The target is a DUF1801 domain-containing protein from Quadrisphaera.

Target sequence: MGTPKTRRTGFDLAPFLDALPAARREKARRLAEVFAEATGERPVLWGSIVGFGTTTTASGGRTHEWPAVGFAVRGTRLALYGLRGSQDADELLTRLGPHEGAVSCVYLKGVDDVDIGVLTELVRRGHARSAVPGPAGDPRQPSA

Starting binder sequence: NNPMTKRERQINLLYTLMAMFKDAFEDYIEAVKEAESGSKEDKEKLRKMRKELRYIAENIKDILKDLKQQ

Computed backbone of the complex, before any changes:
């Protein structure tokens, strides 16, 4: 039985962005730019998540690949993954500006409302904590 | 700054995976409500969304097994 996995798809975000409602499109584009600058990575689609860099987990006798950091457009919010998990990140988060937080993730309504420098540093630190070396920019296709 | 312990990393990852699952599940349910019968595009979209949900769920399950054994 094969290892289950989420497949990365494509480097080009233009079709993904074009498929979003107009109200979300510019916010997602700007967020992708922040993530790209902060990480030095090309964006890769992991299902619904725009990911930057790769991390792996080995648990239950399996290895799973995940984006090191990433975001998804979730209704009226932008869900940001991989930015929390340390005391220093949580302290920096207090300076970000308007956001909602669960224990391990951050939700924004938009990018214009927050301190871009703080957001960039949160993303940089999240990527540094978890990204593994390798061909993270290589596109991969989902299995049919 | 001290690196996180293995258990701390596992717990943080579980919270992240749970948030990813909840968000993807809500999107999937909305897509199910909007899907048109007989649409190949909608069927393929739903199939991809189910694969994402399964992948997240399998990782959660595997981490829970590791925590149980401690």
């Amino acid at each position: 039985m094969g290892t289950p996995k989420t497949r990365r798809t494509g480097f080009d975000l233009a079709p993904f962005l074009d498929a979003l409602p107009a109200a979300r499109r510019e916010k997602a584009r700007r967020l992708a730019e922040v993530f790209a600058e902060a990480t030095g990575e090309r964006p890769v689609l992991w299902g619904s998540i725009v990911g930057f860099g790769t991390t792996t987990t080995a648990s239950g006798g399996r290895t799973h690949e995940w984006p090191a950091v990433g975001f998804a457009v979730r209704g009226t919010r932008l869900a940001l993954y991989g930015l929390r998990g340390s005391q220093d990140a949580d302290e920096l988060l207090t300076r970000l500006g308007p956001h909602e937080g669960a224990v391990s993730c951050v939700y924004l309504k938009g990018v214009d409302d927050v301190d871009i420098g703080v957001l960039t540093e949160l993303v940089r630190r999240g990527h540094a904590r978890s990204a593994v070396p390798g061909p993270a920019g290589d596109p991969r296709q989902p299995s049919a | 700054n001290n690196p996180m312990t293995k258990r701390e990393r596992q717990i943080n990852l579980l919270y992240t995976l749970m948030a990813m699952f909840k968000d993807a599940f809500e999107d999937y349910i909305e897509a199910v409500k909007e899907a048109e019968s007989g649409s190949k595009e909608d069927k393929e979209k739903l199939r991809k969304m189910r694969k994402e949900l399964r992948y997240i769920a399998e990782n959660i399950k595997d981490i829970l097994k590791d925590l149980k054994q401690q």

All structures and binding changes described here are a computational model's predictions, not experimental observations.

The first candidate makes two swaps in the binder's second helix, Arg47 to Phe and Ile63 to Leu, which together appear neutral for predicted binding. Neither side chain at position 47 keeps a steady hold on the target, and position 63 only trades a graze of the target's Ser59 for one of Thr57. The starting design remains the parent, the best design so far, on which each candidate is built.

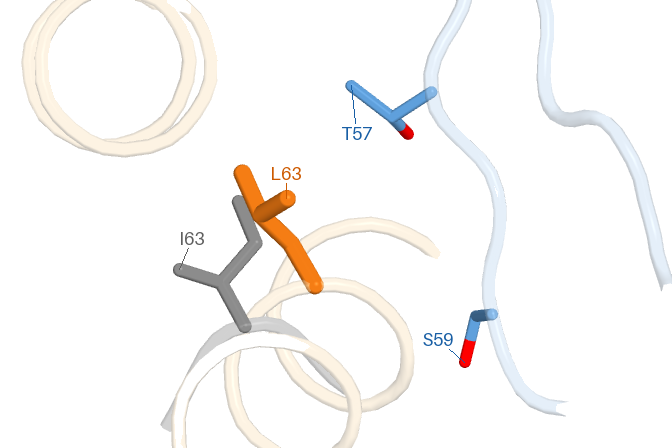
Ile63 to Leu near the target's Thr57 and Ser59, with the old side chain in gray, the new one in orange and target residues in blue. Here and below, any dashes link polar atoms that lie close in one sampled model; the description keeps to bonds found in a majority of the models.

The variant with Glu52 to His and Glu58 to Gln shows far poorer predicted binding. In the parent's second helix, Glu52 rests against the target's Gly47 and Ser48 and hydrogen bonds to the serine's side chain and backbone, while Glu58 just brushes the target's Arg62. The candidate cannot be placed reliably on the target. Glu52 has more to lose, but the swaps cannot be separated here.

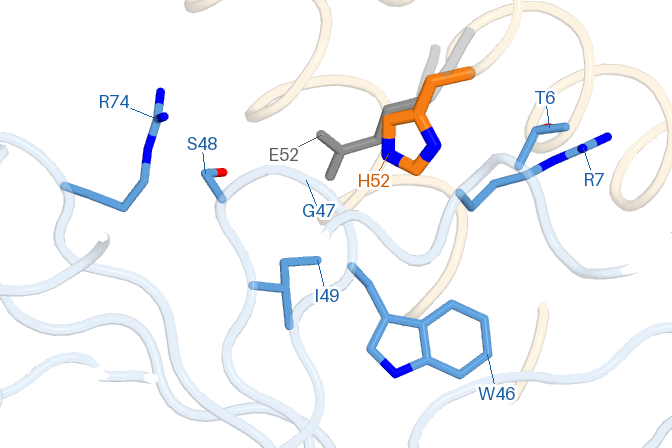
Glu52 to His, with target residues including Gly47 and Ser48.

As a result of Met20 to Arg, in the first helix, much predicted affinity is lost. Met20 nestles among the target's Ile49, Trp66 and Tyr81, and with arginine the model finds no dependable arrangement. A flexible, greasy methionine suits this patch, whereas burying a charge there probably costs too much.

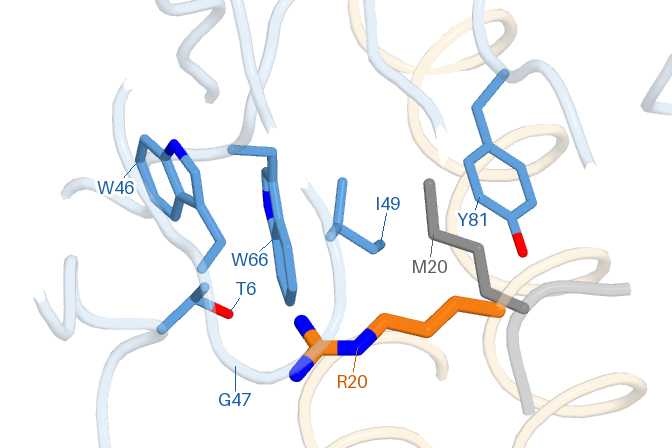
Met20 to Arg, with target residues including Ile49, Trp66 and Tyr81.

With Asn59 to Asp and Asp66 to Gly, the binder is predicted to engage the target far less strongly than the parent does. In the second helix, Asn59 lies against the target's His64 and Trp66, while Asp66 touches the target's Ser59 and hydrogen bonds to the Gly60 backbone. No trustworthy complex emerges. A charge beside tryptophan could be responsible, as could glycine, which removes a side chain and tends to loosen helices.

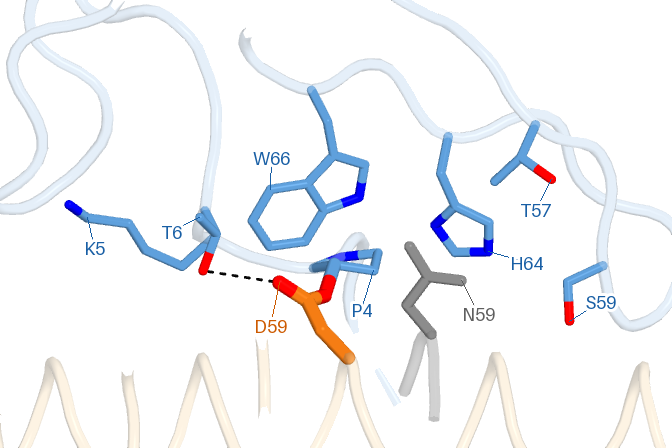
Asn59 to Asp, with target residues including His64 and Trp66.

In the model, Ile56 to Lys appears to compromise binding severely. Ile56, on the second helix, leans on the target's Trp66, and the lysine version has no well-defined placement. As at position 20, the likely problem is a charge where a nonpolar side chain covered the aromatic ring.

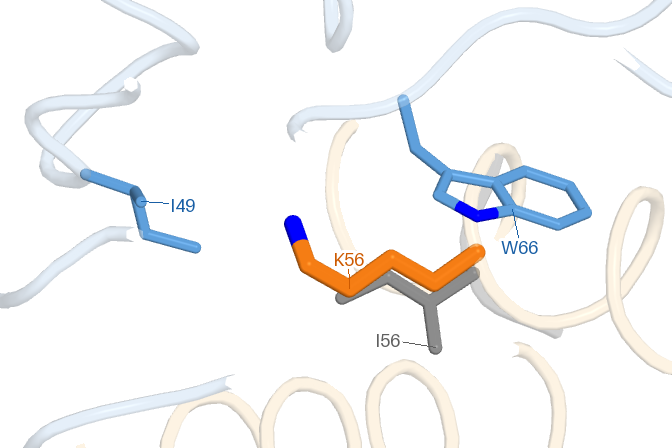
Ile56 to Lys beside the target's Ile49 and Trp66.

The Glu58 to Asp variant shows essentially unchanged predicted binding. Glutamate only skims the target's Arg62, and the shorter aspartate makes no lasting contact, so little seems to rest on that touch. The starting design is still the parent.

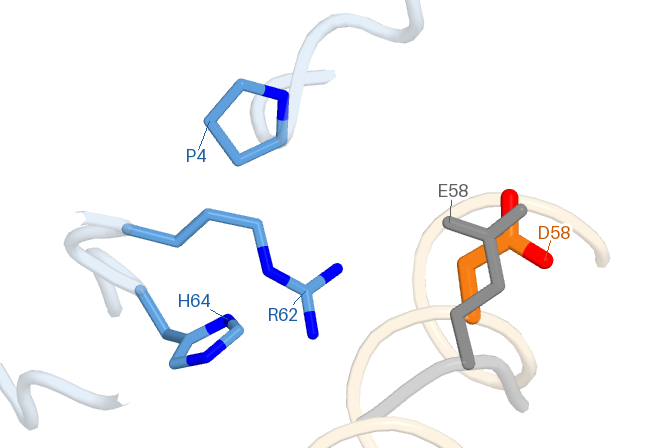
Glu58 to Asp near the target's Pro4, Arg62 and His64.

With Ala24 to Glu, in the first helix, predicted affinity is lost. Alanine hardly reaches the target's Arg74, whereas glutamate forms a salt bridge with it and a hydrogen bond to Ser48. Meanwhile, the binder's Glu52 loses its hold on that serine. The two acids probably compete for one site, so an attractive new bond must be weighed against what it displaces.

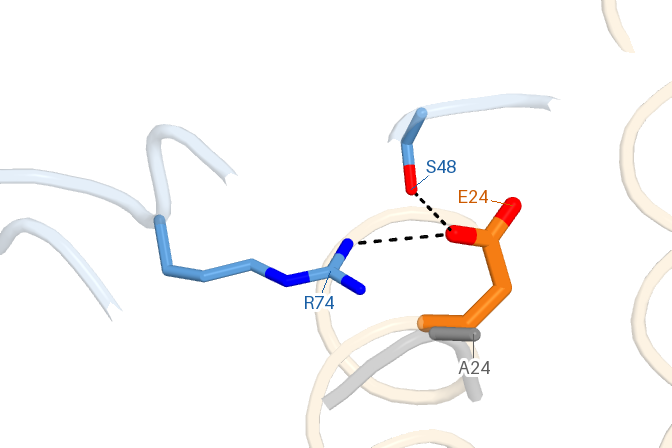
Ala24 to Glu beside the target's Ser48 and Arg74.

The Arg47 to Leu variant is expected to engage the target about as strongly as the parent does. Like arginine and phenylalanine, leucine finds no stable partner here, which suggests that this position lies outside the working interface.

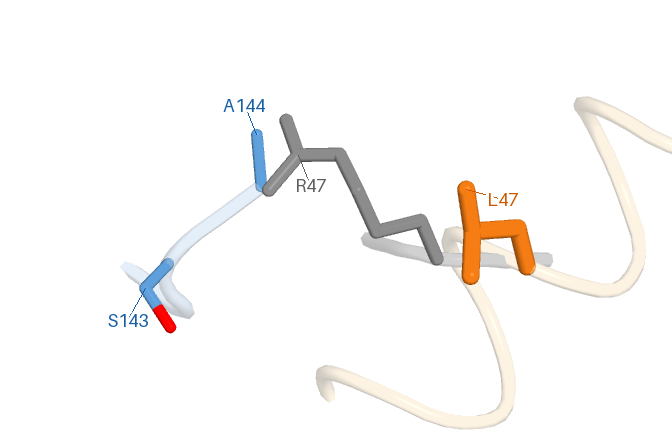
Arg47 to Leu near the target's Ser143 and Ala144.

In the model, Leu17 to Ala appears to boost binding. This first-helix residue touches the target's Trp66 both before and after. Elsewhere, the binder's Lys65 comes to rest on the target's Ser59 as Asp66 leaves it, and Asp62 loses its salt bridge to the target's Arg62. The smaller side chain may let the helices settle more comfortably, though the contacts do not clearly explain the gain. This candidate becomes the parent.

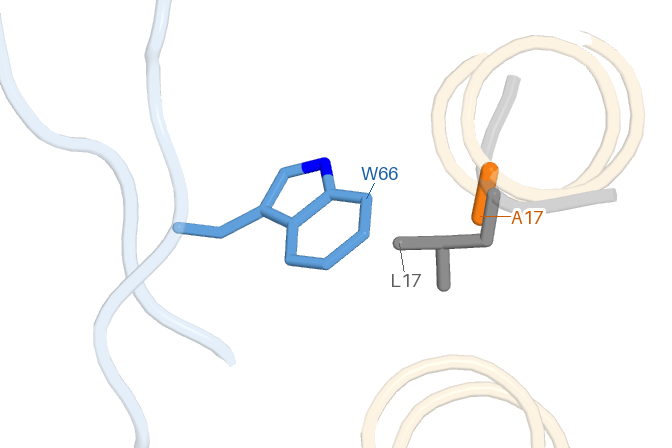
Leu17 to Ala beside the target's Trp66.

The variant with Leu13 to Phe and Tyr55 to Phe shows about the same predicted binding as its parent. On the first helix, Phe13 sits firmly against the target's Thr55 and Thr57, which leucine only grazed. On the second, Phe55 lacks the tyrosine hydroxyl, loses the hydrogen bond to the target's Glu65 backbone, and moves from Trp66 to Trp46. Gains and losses may cancel, and neither swap is kept.

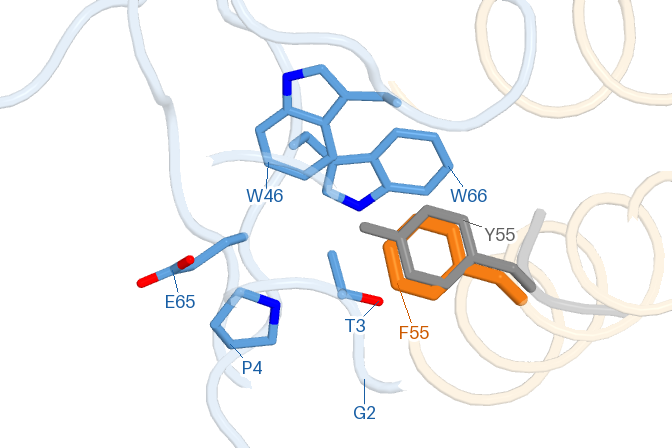
Tyr55 to Phe, with target residues including Trp46, Glu65 and Trp66.

As a result of Ala24 to Glu and Asn59 to Leu, predicted affinity falls. Leu59 contacts the target's His64 as well as Trp66, and the binder shifts position. Glu24 again bonds to the target's Ser48 and Arg74, while Glu52 loses its hydrogen bonds to the serine. That echoes the earlier Glu24 candidate, so the decline says little about leucine.

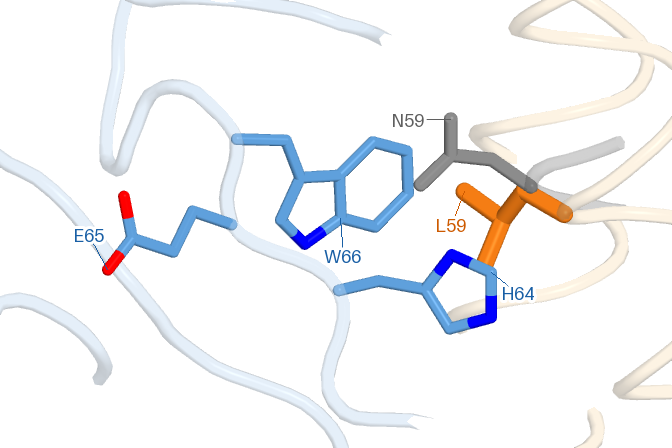
Asn59 to Leu beside the target's His64, Glu65 and Trp66.

The Asp27 to Asn variant is predicted to engage the target far less strongly than the parent does. Asp27, in the first helix, forms a salt bridge with the target's Arg74, and the similarly sized but neutral asparagine makes only a glancing contact. In this setting the charge seems to matter, since no new bond replaces the bridge.

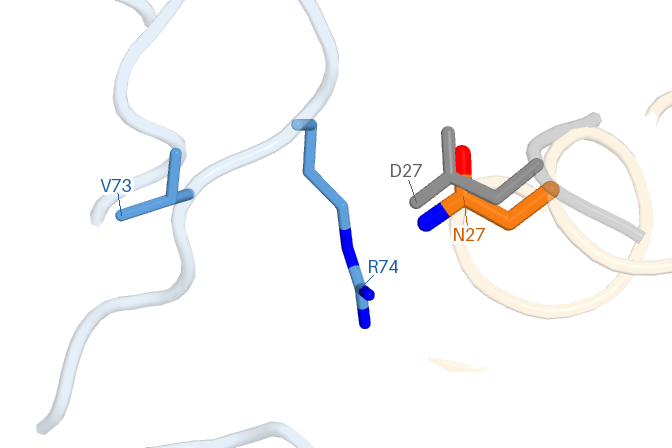
Asp27 to Asn near the target's Val73 and Arg74.

In the model, Glu52 to Phe together with Asn59 to Leu appears to weaken binding. Phe52 spreads over the target's Trp46, Gly47 and Ile49 but cannot make glutamate's hydrogen bonds to Ser48. Leu59 again reaches the target's His64 and Trp66. The binder shifts, and its Asp23 gains a salt bridge to Arg74 while losing a hydrogen bond to Tyr107. The added nonpolar contact apparently does not repay the losses.

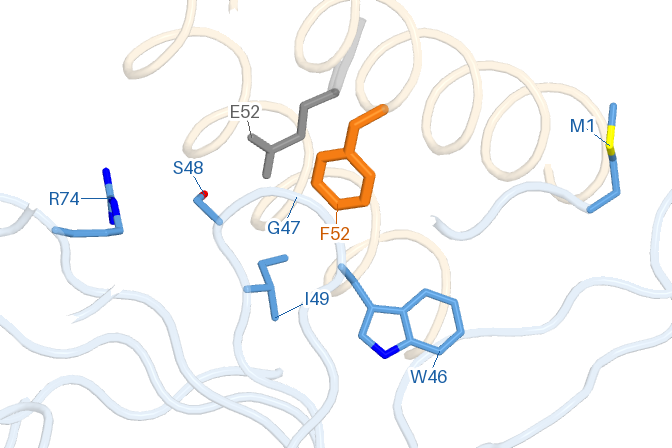
Glu52 to Phe, with target residues including Trp46, Gly47, Ser48 and Ile49.

The variant with Leu13 to Gln and Asn59 to Leu shows better predicted binding. Gln13 lies against the target's Trp66, which leucine only brushed, Leu59 covers His64 and Trp66, and the binder's Thr16 also joins the tryptophan. Fuller enclosure of that ring is a plausible explanation, although neither swap is tested alone. Both join Ala17 in the new parent.

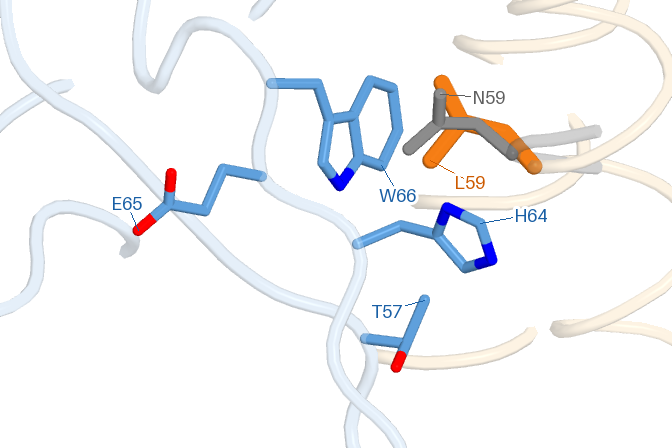
Asn59 to Leu beside the target's Thr57, His64, Glu65 and Trp66.

As a result of Glu52 to Phe alone, predicted affinity is lost. The ring again covers the target's Trp46, Gly47 and Ile49, and the binder's Met20 and Asp23 gain contacts with Pro67 and Arg74, respectively. These seem insufficient when nothing takes over glutamate's hydrogen bonds to the target's Ser48.

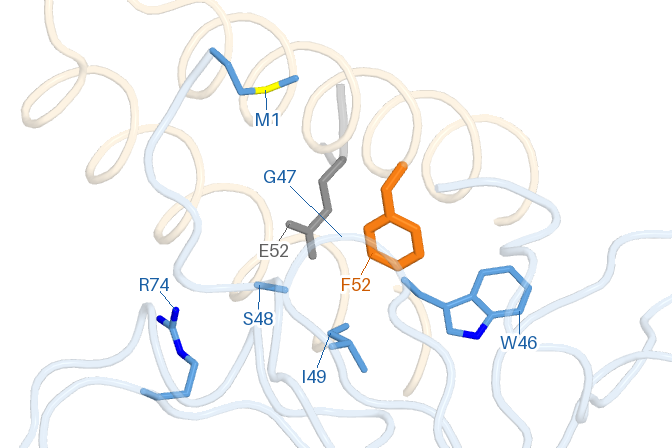
Glu52 to Phe, with the target's Trp46, Gly47, Ser48, Ile49 and Arg74 among the residues drawn.

With Ala24 to Glu, the binder is expected to engage the target far less strongly than the current parent does. Glu24 once more bonds to the target's Ser48 and Arg74, and Glu52 loses both its hydrogen bonding to Ser48 and its contact with Gly47. The recurring pattern supports the idea that these acids interfere with each other.

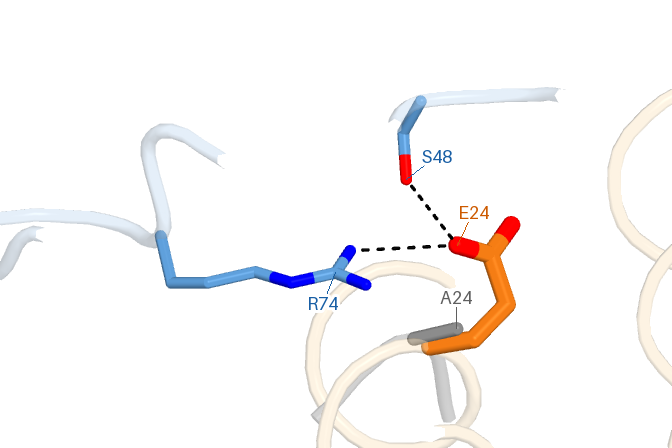
Ala24 to Glu next to the target's Ser48 and Arg74.

In the model, Asp27 to Asn combined with Glu52 to Phe appears to boost binding. The binder shifts, and Asn27 gives up aspartate's salt bridge but hydrogen bonds to the target's Ser48, Arg74 and Val73 backbone. Phe52 covers the target's Trp46, Gly47 and Ile49, while the binder's Ala19 and Asp23 settle against Tyr81.

Each swap was unfavorable alone, Phe52 on this parent and Asn27 on the previous one. A reasonable inference is that removing Glu52 frees the target's Ser48 for Asn27, which supplies the polar partner that phenylalanine cannot. Both swaps are kept.

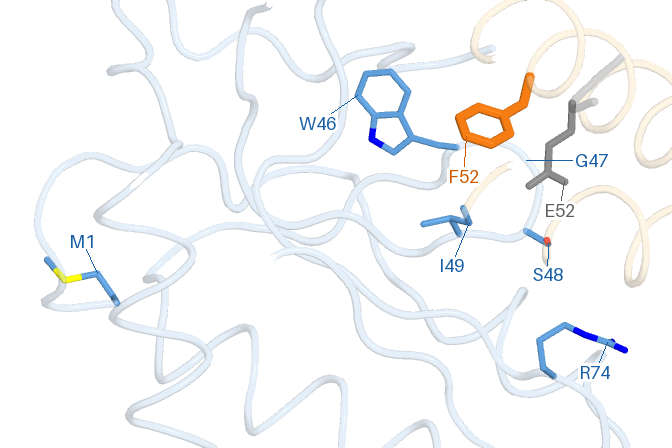
Glu52 to Phe, with target residues including Trp46, Ser48, Ile49 and Arg74.

That candidate is the best overall, with far better predicted binding than the start and a confidently modelled interface. It carries Leu13 to Gln, Leu17 to Ala, Asp27 to Asn, Glu52 to Phe and Asn59 to Leu.

Final binder sequence: NNPMTKRERQINQLYTAMAMFKDAFENYIEAVKEAESGSKEDKEKLRKMRKFLRYIAELIKDILKDLKQQ

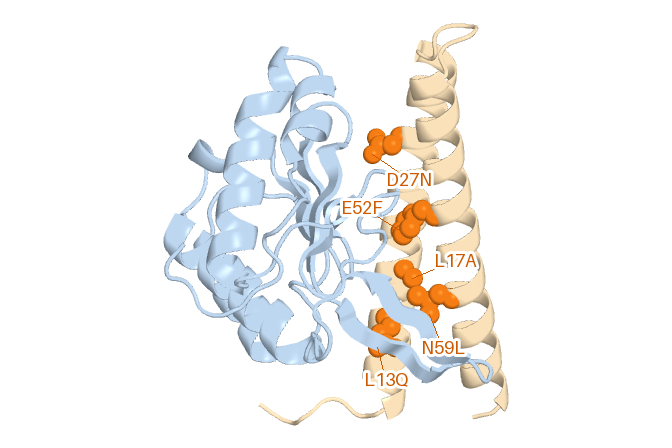
The final complex, with the target in pale blue, the binder in pale orange and side chains that differ from the start as orange spheres.

The predictions favor a binder that surrounds the target's Trp66 with uncharged side chains: methionine at 20, which also reaches Ile49 and Tyr81, isoleucine at 56, a small alanine at 17, and glutamine at 13 alongside leucine at 59. They disfavor arginine at 20 and lysine at 56, and the combination of aspartate at 59 with glycine at 66.

Around the target's Ser48 and Arg74, they favor choosing positions 27 and 52 together. Asp27 with Glu52 serves, Asn27 with Phe52 does better, and the mixed pairs do worse. Position 24 is best left as alanine rather than glutamate, at least alongside Glu52. The final model also has the binder's Asp23 hydrogen bonding to Tyr81, Glu26 and Glu30 pairing with Arg74, and Asp62 and Asp66 holding the target's stretch from Ser59 to His64, though none of these is tested alone. Binder positions 47, 58 and 63 tolerate some change and offer no predicted gain from the swaps tried.